The target is a thioredoxin-dependent peroxiredoxin from Pelagibacterium, a member of an enzyme family that reduces peroxides. Its binding site comprises a loop and helix near the amino terminus, a pair of strands joined by a turn, and neighboring loops bearing basic side chains.

Target sequence: MTKLIPGTPAPDFELPTDSGAPFKLSDHKGKSVLLYFYPQADTPACTNQNLDFTRLAEDFERANTILVGISPDSVEKLAKFRAKYDLSPILIADPDRVAIEAYGAWGEKKNYGKTYTGLIRTTVLVDAEGNIAQVWPNIRAKGHADRIITAVG

Starting minibinder, 93 residues: GLTDELYDFFIRVFKEFAKKYGLENMFELIRGPDEVRVYMDYYDENGFYFDPNDPVPFFAEEIEDEDILRRDLKIMFDLINADIEREKREYYQ

A model of the two together, with the target as the first chain:
């Protein structure tokens, strides 16, 4: 598992958003960027997590923090996901797991008697200088956005 | 891979367990090429909500063996039910 070290540069990436337009992390210096990695659009836990961040969008704006959700879904799936739930965060398609693996959000999971390899729900705060400020590995989606806004606000 | 026959068989056995545990209609099952991913969205009329966070995968090889499938479903349902009951106690305290 890739270890992210606070105070060091966040791994850069350039990947398409749900509109097809590119998002490059290093282009967003000057604002904090909250990267949240989730397994699959339009599934219960992932939908609730994205709805919670949407509900708190103005609070994150006031904290000078850009919300960026990353999943292995395609651009097309994410566009439908945004439209279906009226989501506000930036949604990044990472079907080849470039950013997901660079941020250590892929690995062995144990869940209700099963062991398998998959996406590990991970949230990373990148500060305005492009450095890792904080890492929340292996999180539960329920209540997460509210815990994050408390930490960044 | 996961054939239509295996998928239909999984759905039948899964519903049997869901009924036994009183959790009908609290799941969404998503079919992949080699597995079924089980998602849960439990809620009640009083605002309690339970989310197991991640799906539980059941692979074709596991589904092909009814004894293994039933063993693994029992484990999943026992553990999910225990988590639901624990969180309910905290919510309704």
């Amino acid at each position: 598992m890739t270890k992210l070290i606070p105070g060091t540069p966040a791994p850069d990436f350039e990947l398409p958003t749900d509109s097809g337009a590119p998002f490059k992390l290093s282009d967003h210096k000057g604002k904090s960027v909250l990267l949240y990695f989730y397994p699959q659009a339009d599934t219960p836990a992932c939908t609730n997590q994205n709805l919670d961040f949407t509900r708190l969008a103005e609070d994150f704006e006031r904290a000078n923090t850009i919300l960026v959700g990353i999943s292995p879904d395609s651009v097309e799936k994410l566009a439908k996901f945004r439209a279906k739930y009226d989501l506000s965060p930036i949604l990044i398609a990472d079907p080849d797991r470039v950013a997901i693996e660079a941020y250590g959000a892929w690995g062995e999971k144990k869940n209700y008697g099963k062991t398998y390899t998959g996406l590990i729900r991970t949230t990373v705060l990148v500060d305005a200088e492009g450095n890792i400020a904080q890492v929340w590995p292996n999180i539960r989606a329920k209540g997460h956005a509210d815990r994050i806004i408390t930490a960044v606000g | 891979g996961l054939t239509d026959e295996l998928y239909d068989f999984f759905i039948r056995v899964f519903k049997e367990f869901a009924k036994k545990y009183g959790l009908e209609n609290m799941f969404e099952l998503i079919r992949g090429p080699d597995e079924v991913r089980v998602y849960m969205d439990y809620y009640d009329e009083n605002g309690f909500y339970f989310d197991p966070n991640d799906p539980v995968p059941f692979f074709a090889e596991e589904i092909e063996d009814e004894d293994i499938l039933r063993r693994d479903l029992k484990i999943m349902f026992d553990l999910i039910n225990a988590d639901i009951e624990r969180e309910k106690r905290e919510y309704y305290q």

All structures and outcomes here are computed, and none has been measured. Each candidate adds binder substitutions to the current lead, initially the starting design, and is compared with it.

## Candidate 1

The substitution p.Asn53Leu alters a loop residue that hydrogen-bonds to target Arg121 and the backbone of Ile139 and Ala141. The variant is predicted to be a weaker binder than the current lead. No reliable pose emerges. Leucine's side chain cannot hydrogen-bond, which probably leaves this polar pocket unsatisfied.

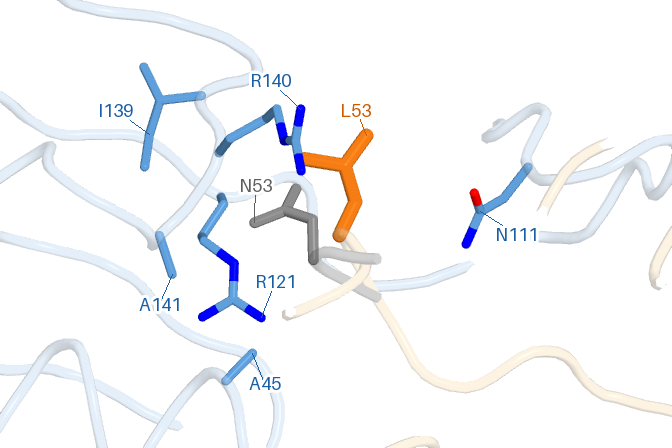
The p.Asn53Leu site near Arg121, Ile139 and Ala141, with the old side chain gray, the new one orange and target residues blue. Only one of the repeated predictions is pictured each time, with dashes for its possible hydrogen bonds; the text goes by what most predictions agree on, which may be fewer bonds.

## Candidate 2

In p.Asp41Glu + p.Asp54Glu + p.Ile80Val + p.Asp83Arg, the first residue touches target Pro44, the second forms salt bridges with Lys109 and Arg121, and the last two contact Tyr112. Under these substitutions, predicted affinity goes down. The complex cannot be modelled with confidence, and no single change can be blamed.

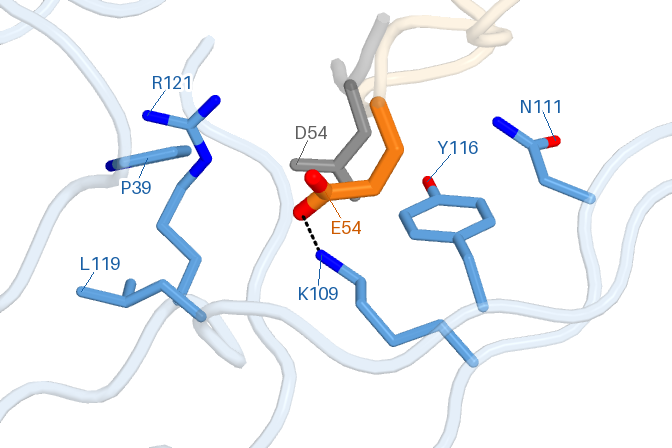
The p.Asp54Glu site with target Lys109, Asn111 and Arg121.

## Candidate 3

Next, p.Asn53Asp puts a charge on the loop residue that bonds to target Arg121, Ile139 and Ala141. It makes little difference to predicted binding and is set aside. Aspartate gains a salt bridge with target Arg140 but loses the Ile139 bond, plausibly an even trade.

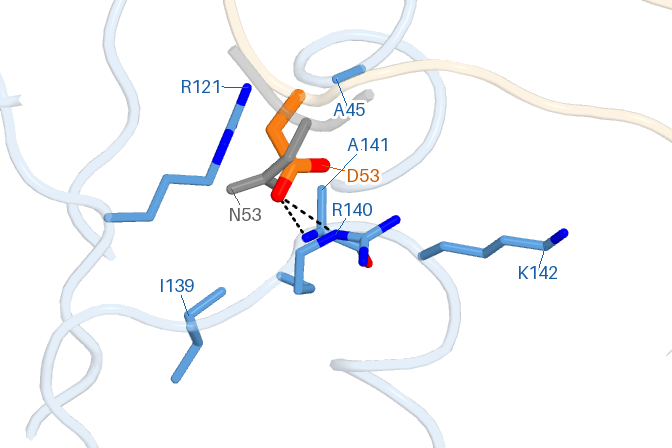
The p.Asn53Asp site with target Arg121, Ile139 and Arg140.

## Candidate 4

The pair p.Asn53Asp + p.Ile80Leu combines that change with one in the third helix, where Ile80 rests against target Tyr112. This variant is predicted to bind more strongly and becomes the current lead. Asp53 now pairs with both target Arg121 and Arg140, while Leu80 keeps the tyrosine contact. Since aspartate alone is neutral, leucine seems to matter, perhaps by fitting the ring better or by acting together with Asp53.

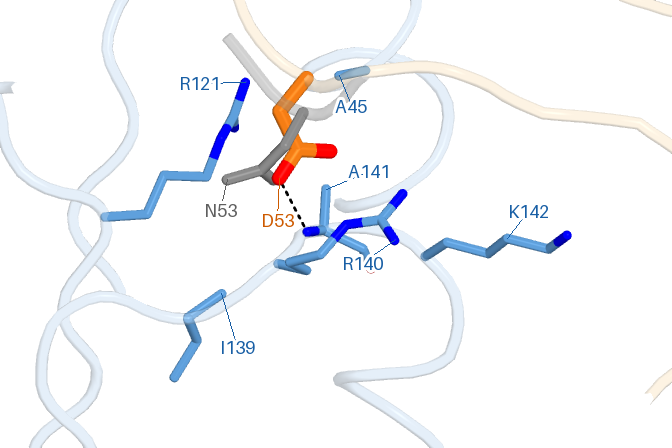
The p.Asn53Asp site with target Arg121, Arg140 and Ala141.

## Candidate 5

In p.Glu28Gln + p.Pro52Ile, the first-strand glutamate has no stable target contact, and the loop proline touches target Tyr112. Predicted affinity holds steady. Gln28 only grazes target residues 42–44, and Ile52 appears simply to take over proline's hydrophobic role.

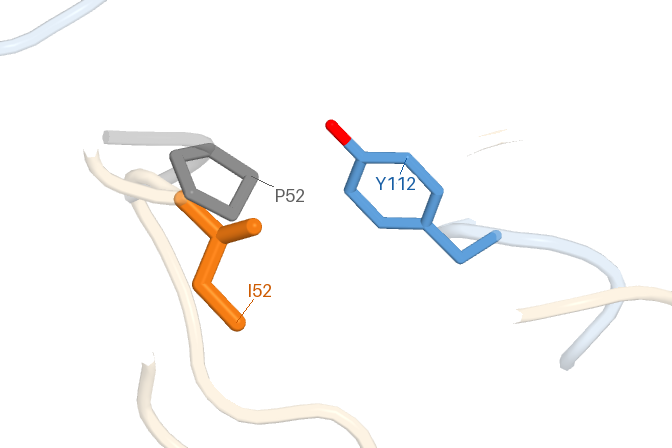
The p.Pro52Ile site beside target Tyr112.

## Candidate 6

The pair p.Asp51Glu + p.Pro52Ile changes neighbors that contact target Ala45 and Arg140, and Tyr112, respectively. It leaves predicted binding essentially unchanged. The longer Glu51 reaches target Asn48 but gives up hydrogen bonds to Ala45 and Arg140, so gains and losses may cancel.

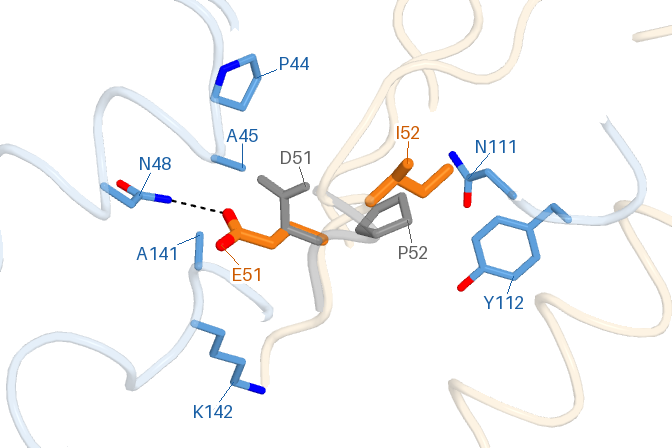
The p.Asp51Glu + p.Pro52Ile sites with target Ala45, Asn48 and Tyr112.

## Candidate 7

In p.Phe9Gln + p.Glu28Gln + p.Tyr39Trp + p.Pro52Ile, the first two residues lack stable target contacts, second-strand Tyr39 touches target Pro44, and Pro52 touches Tyr112. The variant is a stronger predicted binder, and all four substitutions enter the current lead.

Trp39 spreads across target Pro39, Thr43, Pro44 and Cys46 and hydrogen-bonds to Gln40. Gln28 bonds to the target's Asp42 backbone, while Gln9 stays off the interface. The larger tryptophan ring is a plausible contributor, especially as the changes at 28 and 52 are neutral as a pair, but it is never tested alone.

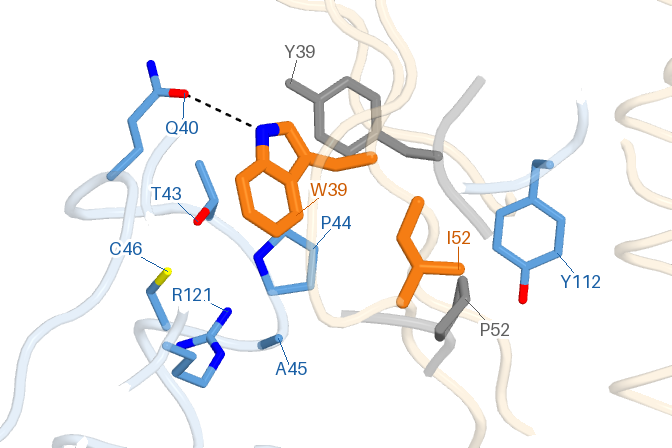
The p.Tyr39Trp + p.Pro52Ile sites with target Gln40, Pro44, Cys46 and Tyr112.

## Candidate 8

The set p.Met40Val + p.Tyr49Leu + p.Asp51Phe + p.Asp53Trp replaces residues that respectively graze target Pro44, lie against Lys142, bond to Asn48 and pair with Arg140. Predicted affinity falls sharply, and no dependable pose remains. Putting bulky rings in place of two acids near a basic patch is a likely cause, though the effects cannot be separated.

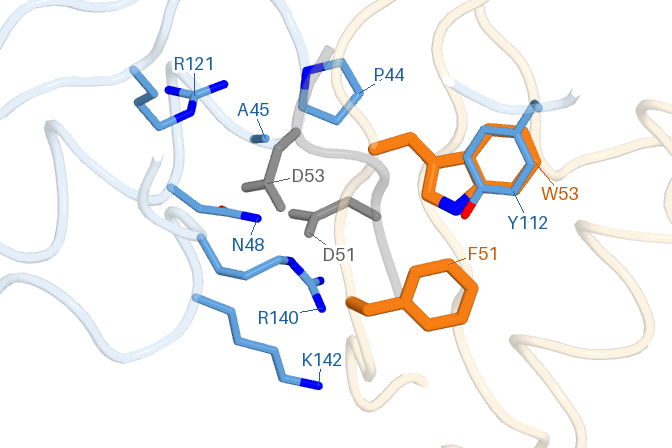
The p.Asp53Trp + p.Asp51Phe sites, overlaid on the earlier design's pose, with target Asn48, Arg121 and Arg140.

## Candidate 9

Taken alone, p.Tyr49Leu removes a third-strand ring that lies against target Lys142. It hurts predicted binding. Leucine keeps the backbone hydrogen bond to that lysine but loses the packing, suggesting that a flat ring suits this position better.

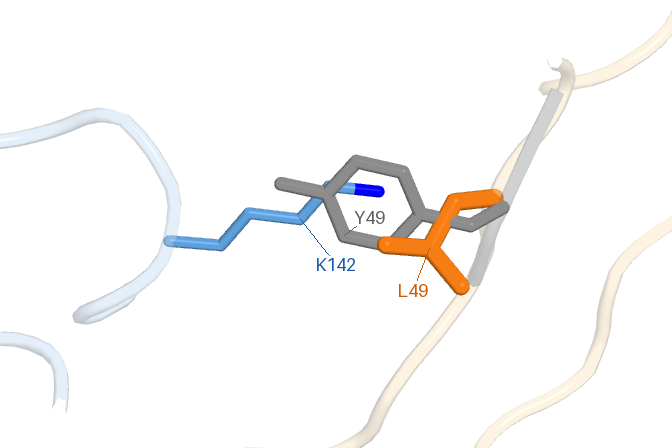
The p.Tyr49Leu site near target Lys142, with the old binder overlaid on the new pose.

## Candidate 10

The pair p.Tyr49Gln + p.Met76Ala replaces the same ring beside target Lys142 and a helix methionine that grazes Tyr112. The variant is predicted to bind more weakly. Ala76 contacts the target tyrosine, while Gln49, like leucine, retains only the backbone bond. Loss of the ring may again be responsible, although Ala76 could contribute.

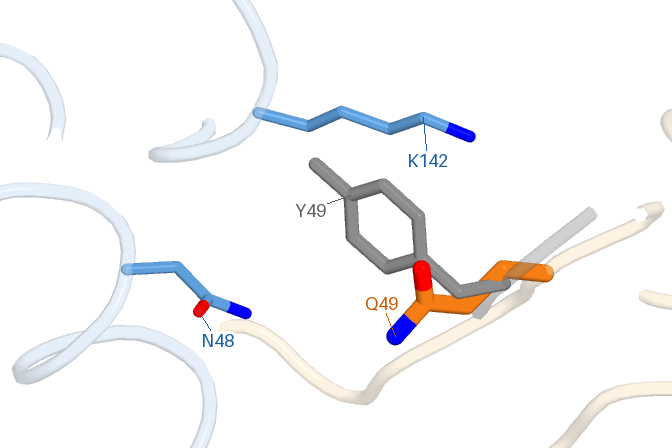
The p.Tyr49Gln site with target Asn48 and Lys142.

## Candidate 11

The substitution p.Pro57Gly removes a fourth-strand side chain that touches target Tyr116, at a residue whose backbone bonds to Lys114. Predicted affinity stays about level. Glycine merely brushes that lysine, but new contacts elsewhere, including a salt bridge from binder Asp51 to target Arg140, may compensate.

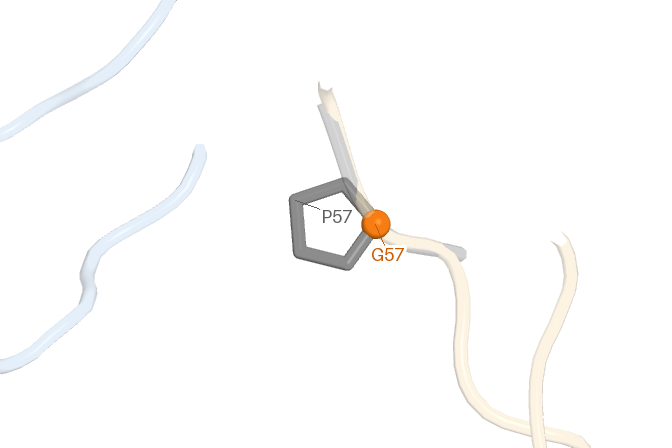
The p.Pro57Gly site, with the old binder overlaid on the new pose and no target residue close enough to draw.

## Candidate 12

In the second strand, p.Arg37His replaces an arginine that hydrogen-bonds to target Gln40. It greatly helps predicted binding, and the variant becomes the current lead. Histidine keeps that bond. Binder Asp54 and Pro55 gain backbone bonds to target Asn111, while binder Tyr49 loses contact with Lys142. A shorter, largely neutral side chain may suit this basic site, but the contacts do not explain so large a gain.

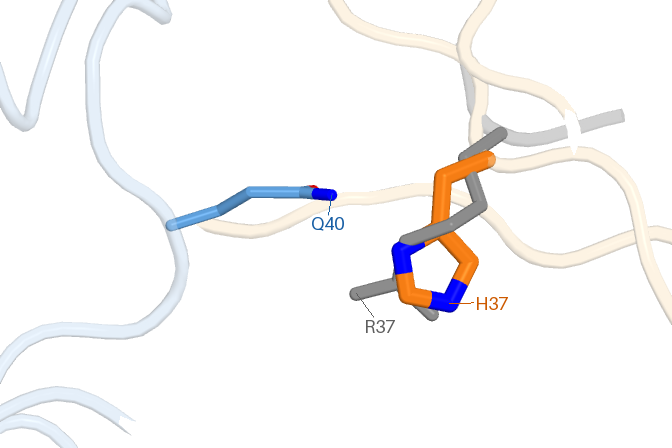
The p.Arg37His site beside target Gln40.

## Candidate 13

The substitution p.Pro55Met alters a loop proline whose backbone bonds to target Asn111 and Tyr116. The variant is a weaker predicted binder. Methionine keeps both bonds and adds packing against Tyr116, yet binder His37 and Ile30 lose contact with target Gln40. Proline's rigidity may help hold the wider interface in register.

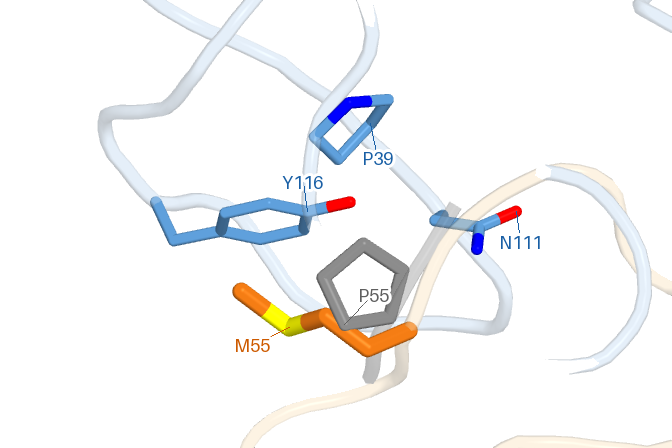
The p.Pro55Met site with target Pro39, Asn111 and Tyr116.

## Candidate 14

With p.Met26Lys, the change falls on a loop residue lacking stable target contacts. Predicted affinity holds steady. Lysine also stays clear of the target, which probably explains the tolerance.

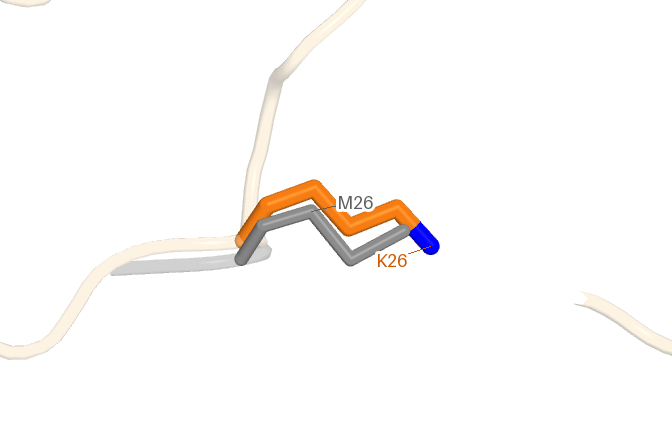
The p.Met26Lys site, with no target residue close enough to draw.

## Candidate 15

The pair p.Ile52Lys + p.Asp54Ala replaces a hydrophobic contact with target Tyr112 and an acid paired with Lys109. It severely hurts predicted binding. Lys52 still touches the tyrosine and Ala54 keeps its backbone bond to target Asn111, but the salt bridge disappears. Both changes make the loop more positive against a basic surface, so either or both could be responsible.

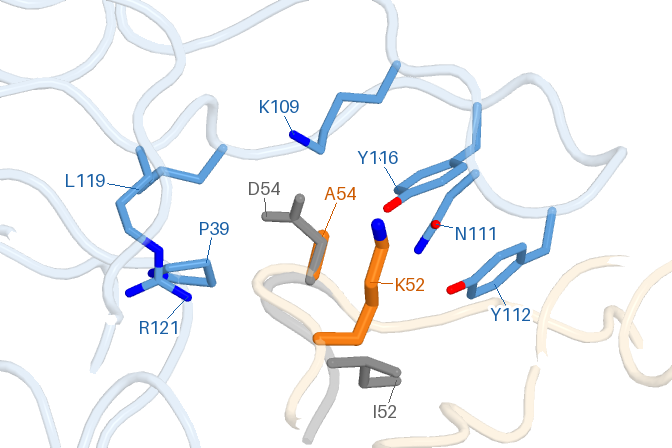
The p.Asp54Ala + p.Ile52Lys sites with target Lys109, Asn111, Tyr112 and Arg121.

## Candidate 16

The substitution p.Gly32Gln adds a side chain at a loop position with no stable target contact. The variant is predicted to bind about as well as the current lead. Glutamine only skims target Gln40, apparently too lightly to matter.

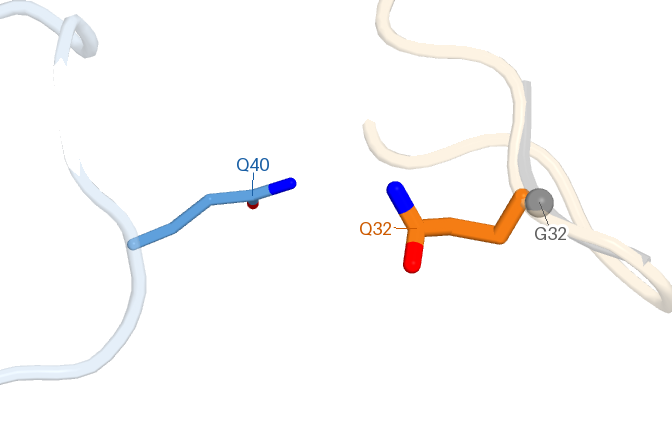
The p.Gly32Gln site near target Gln40.

## Candidate 17

In the third strand, p.Asp51Tyr replaces an aspartate that now only brushes target Pro44, Ala45 and Asn48. Predicted affinity is essentially unchanged. Tyrosine packs against those residues and target Lys142, showing that more contact need not improve a design.

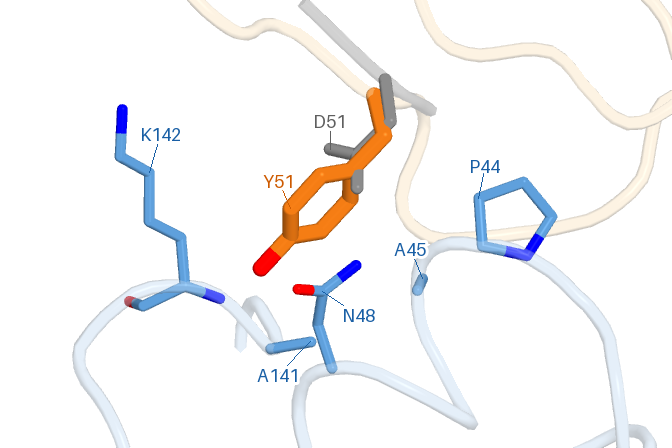
The p.Asp51Tyr site with target Pro44, Ala45, Asn48 and Lys142.

## Candidate 18

In the third helix, p.Asp72Tyr removes an acid that forms a salt bridge with target Lys114. It has little effect on predicted binding. Tyrosine lies against the same lysine, so packing may substitute for charge pairing.

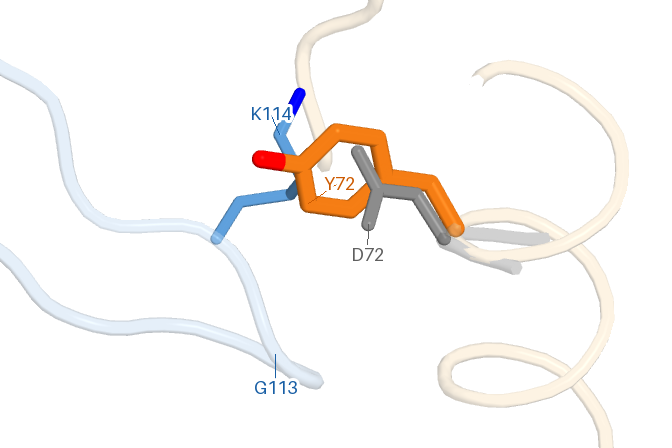
The p.Asp72Tyr site with target Gly113 and Lys114.

## What the target favors

The best design is candidate 12, predicted to bind far more strongly than the start and with a confidently modelled interface. It carries p.Phe9Gln + p.Glu28Gln + p.Arg37His + p.Tyr39Trp + p.Pro52Ile + p.Asn53Asp + p.Ile80Leu.

Final sequence: GLTDELYDQFIRVFKEFAKKYGLENMFQLIRGPDEVHVWMDYYDENGFYFDIDDPVPFFAEEIEDEDILRRDLKIMFDLLNADIEREKREYYQ

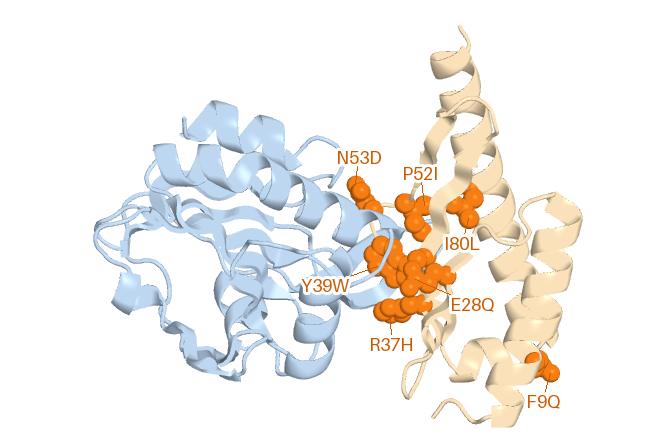
The final complex, with the target pale blue, the binder pale orange and side chains that differ from the start as orange spheres.

The predictions favor a polar, acidic binder loop facing the target's basic residues: aspartate or asparagine at 53 beside Arg121 and Arg140, aspartate at 54 beside Lys109, and proline at 55 against Asn111 and Tyr116. Around target Tyr112, they favor hydrophobic binder residues, namely Ile52, Val56, Leu79 and Leu80, with Asp83 supplying a hydrogen bond.

Near target Gln40, binder His37 gives the clearest single gain, and neighboring Trp39 covers target Pro39, Thr43 and Pro44. Tyrosine is preferred at binder position 49, where it ends up bonded to target Asn48. Positions 26, 32, 51, 57 and 72 tolerate the changes tried, apart from Phe51, which appears only in an unfavorable combination.

The predictions argue against hydrophobic residues at binder position 53, replacing Pro55 or the Tyr49 ring, and making the central loop more positive.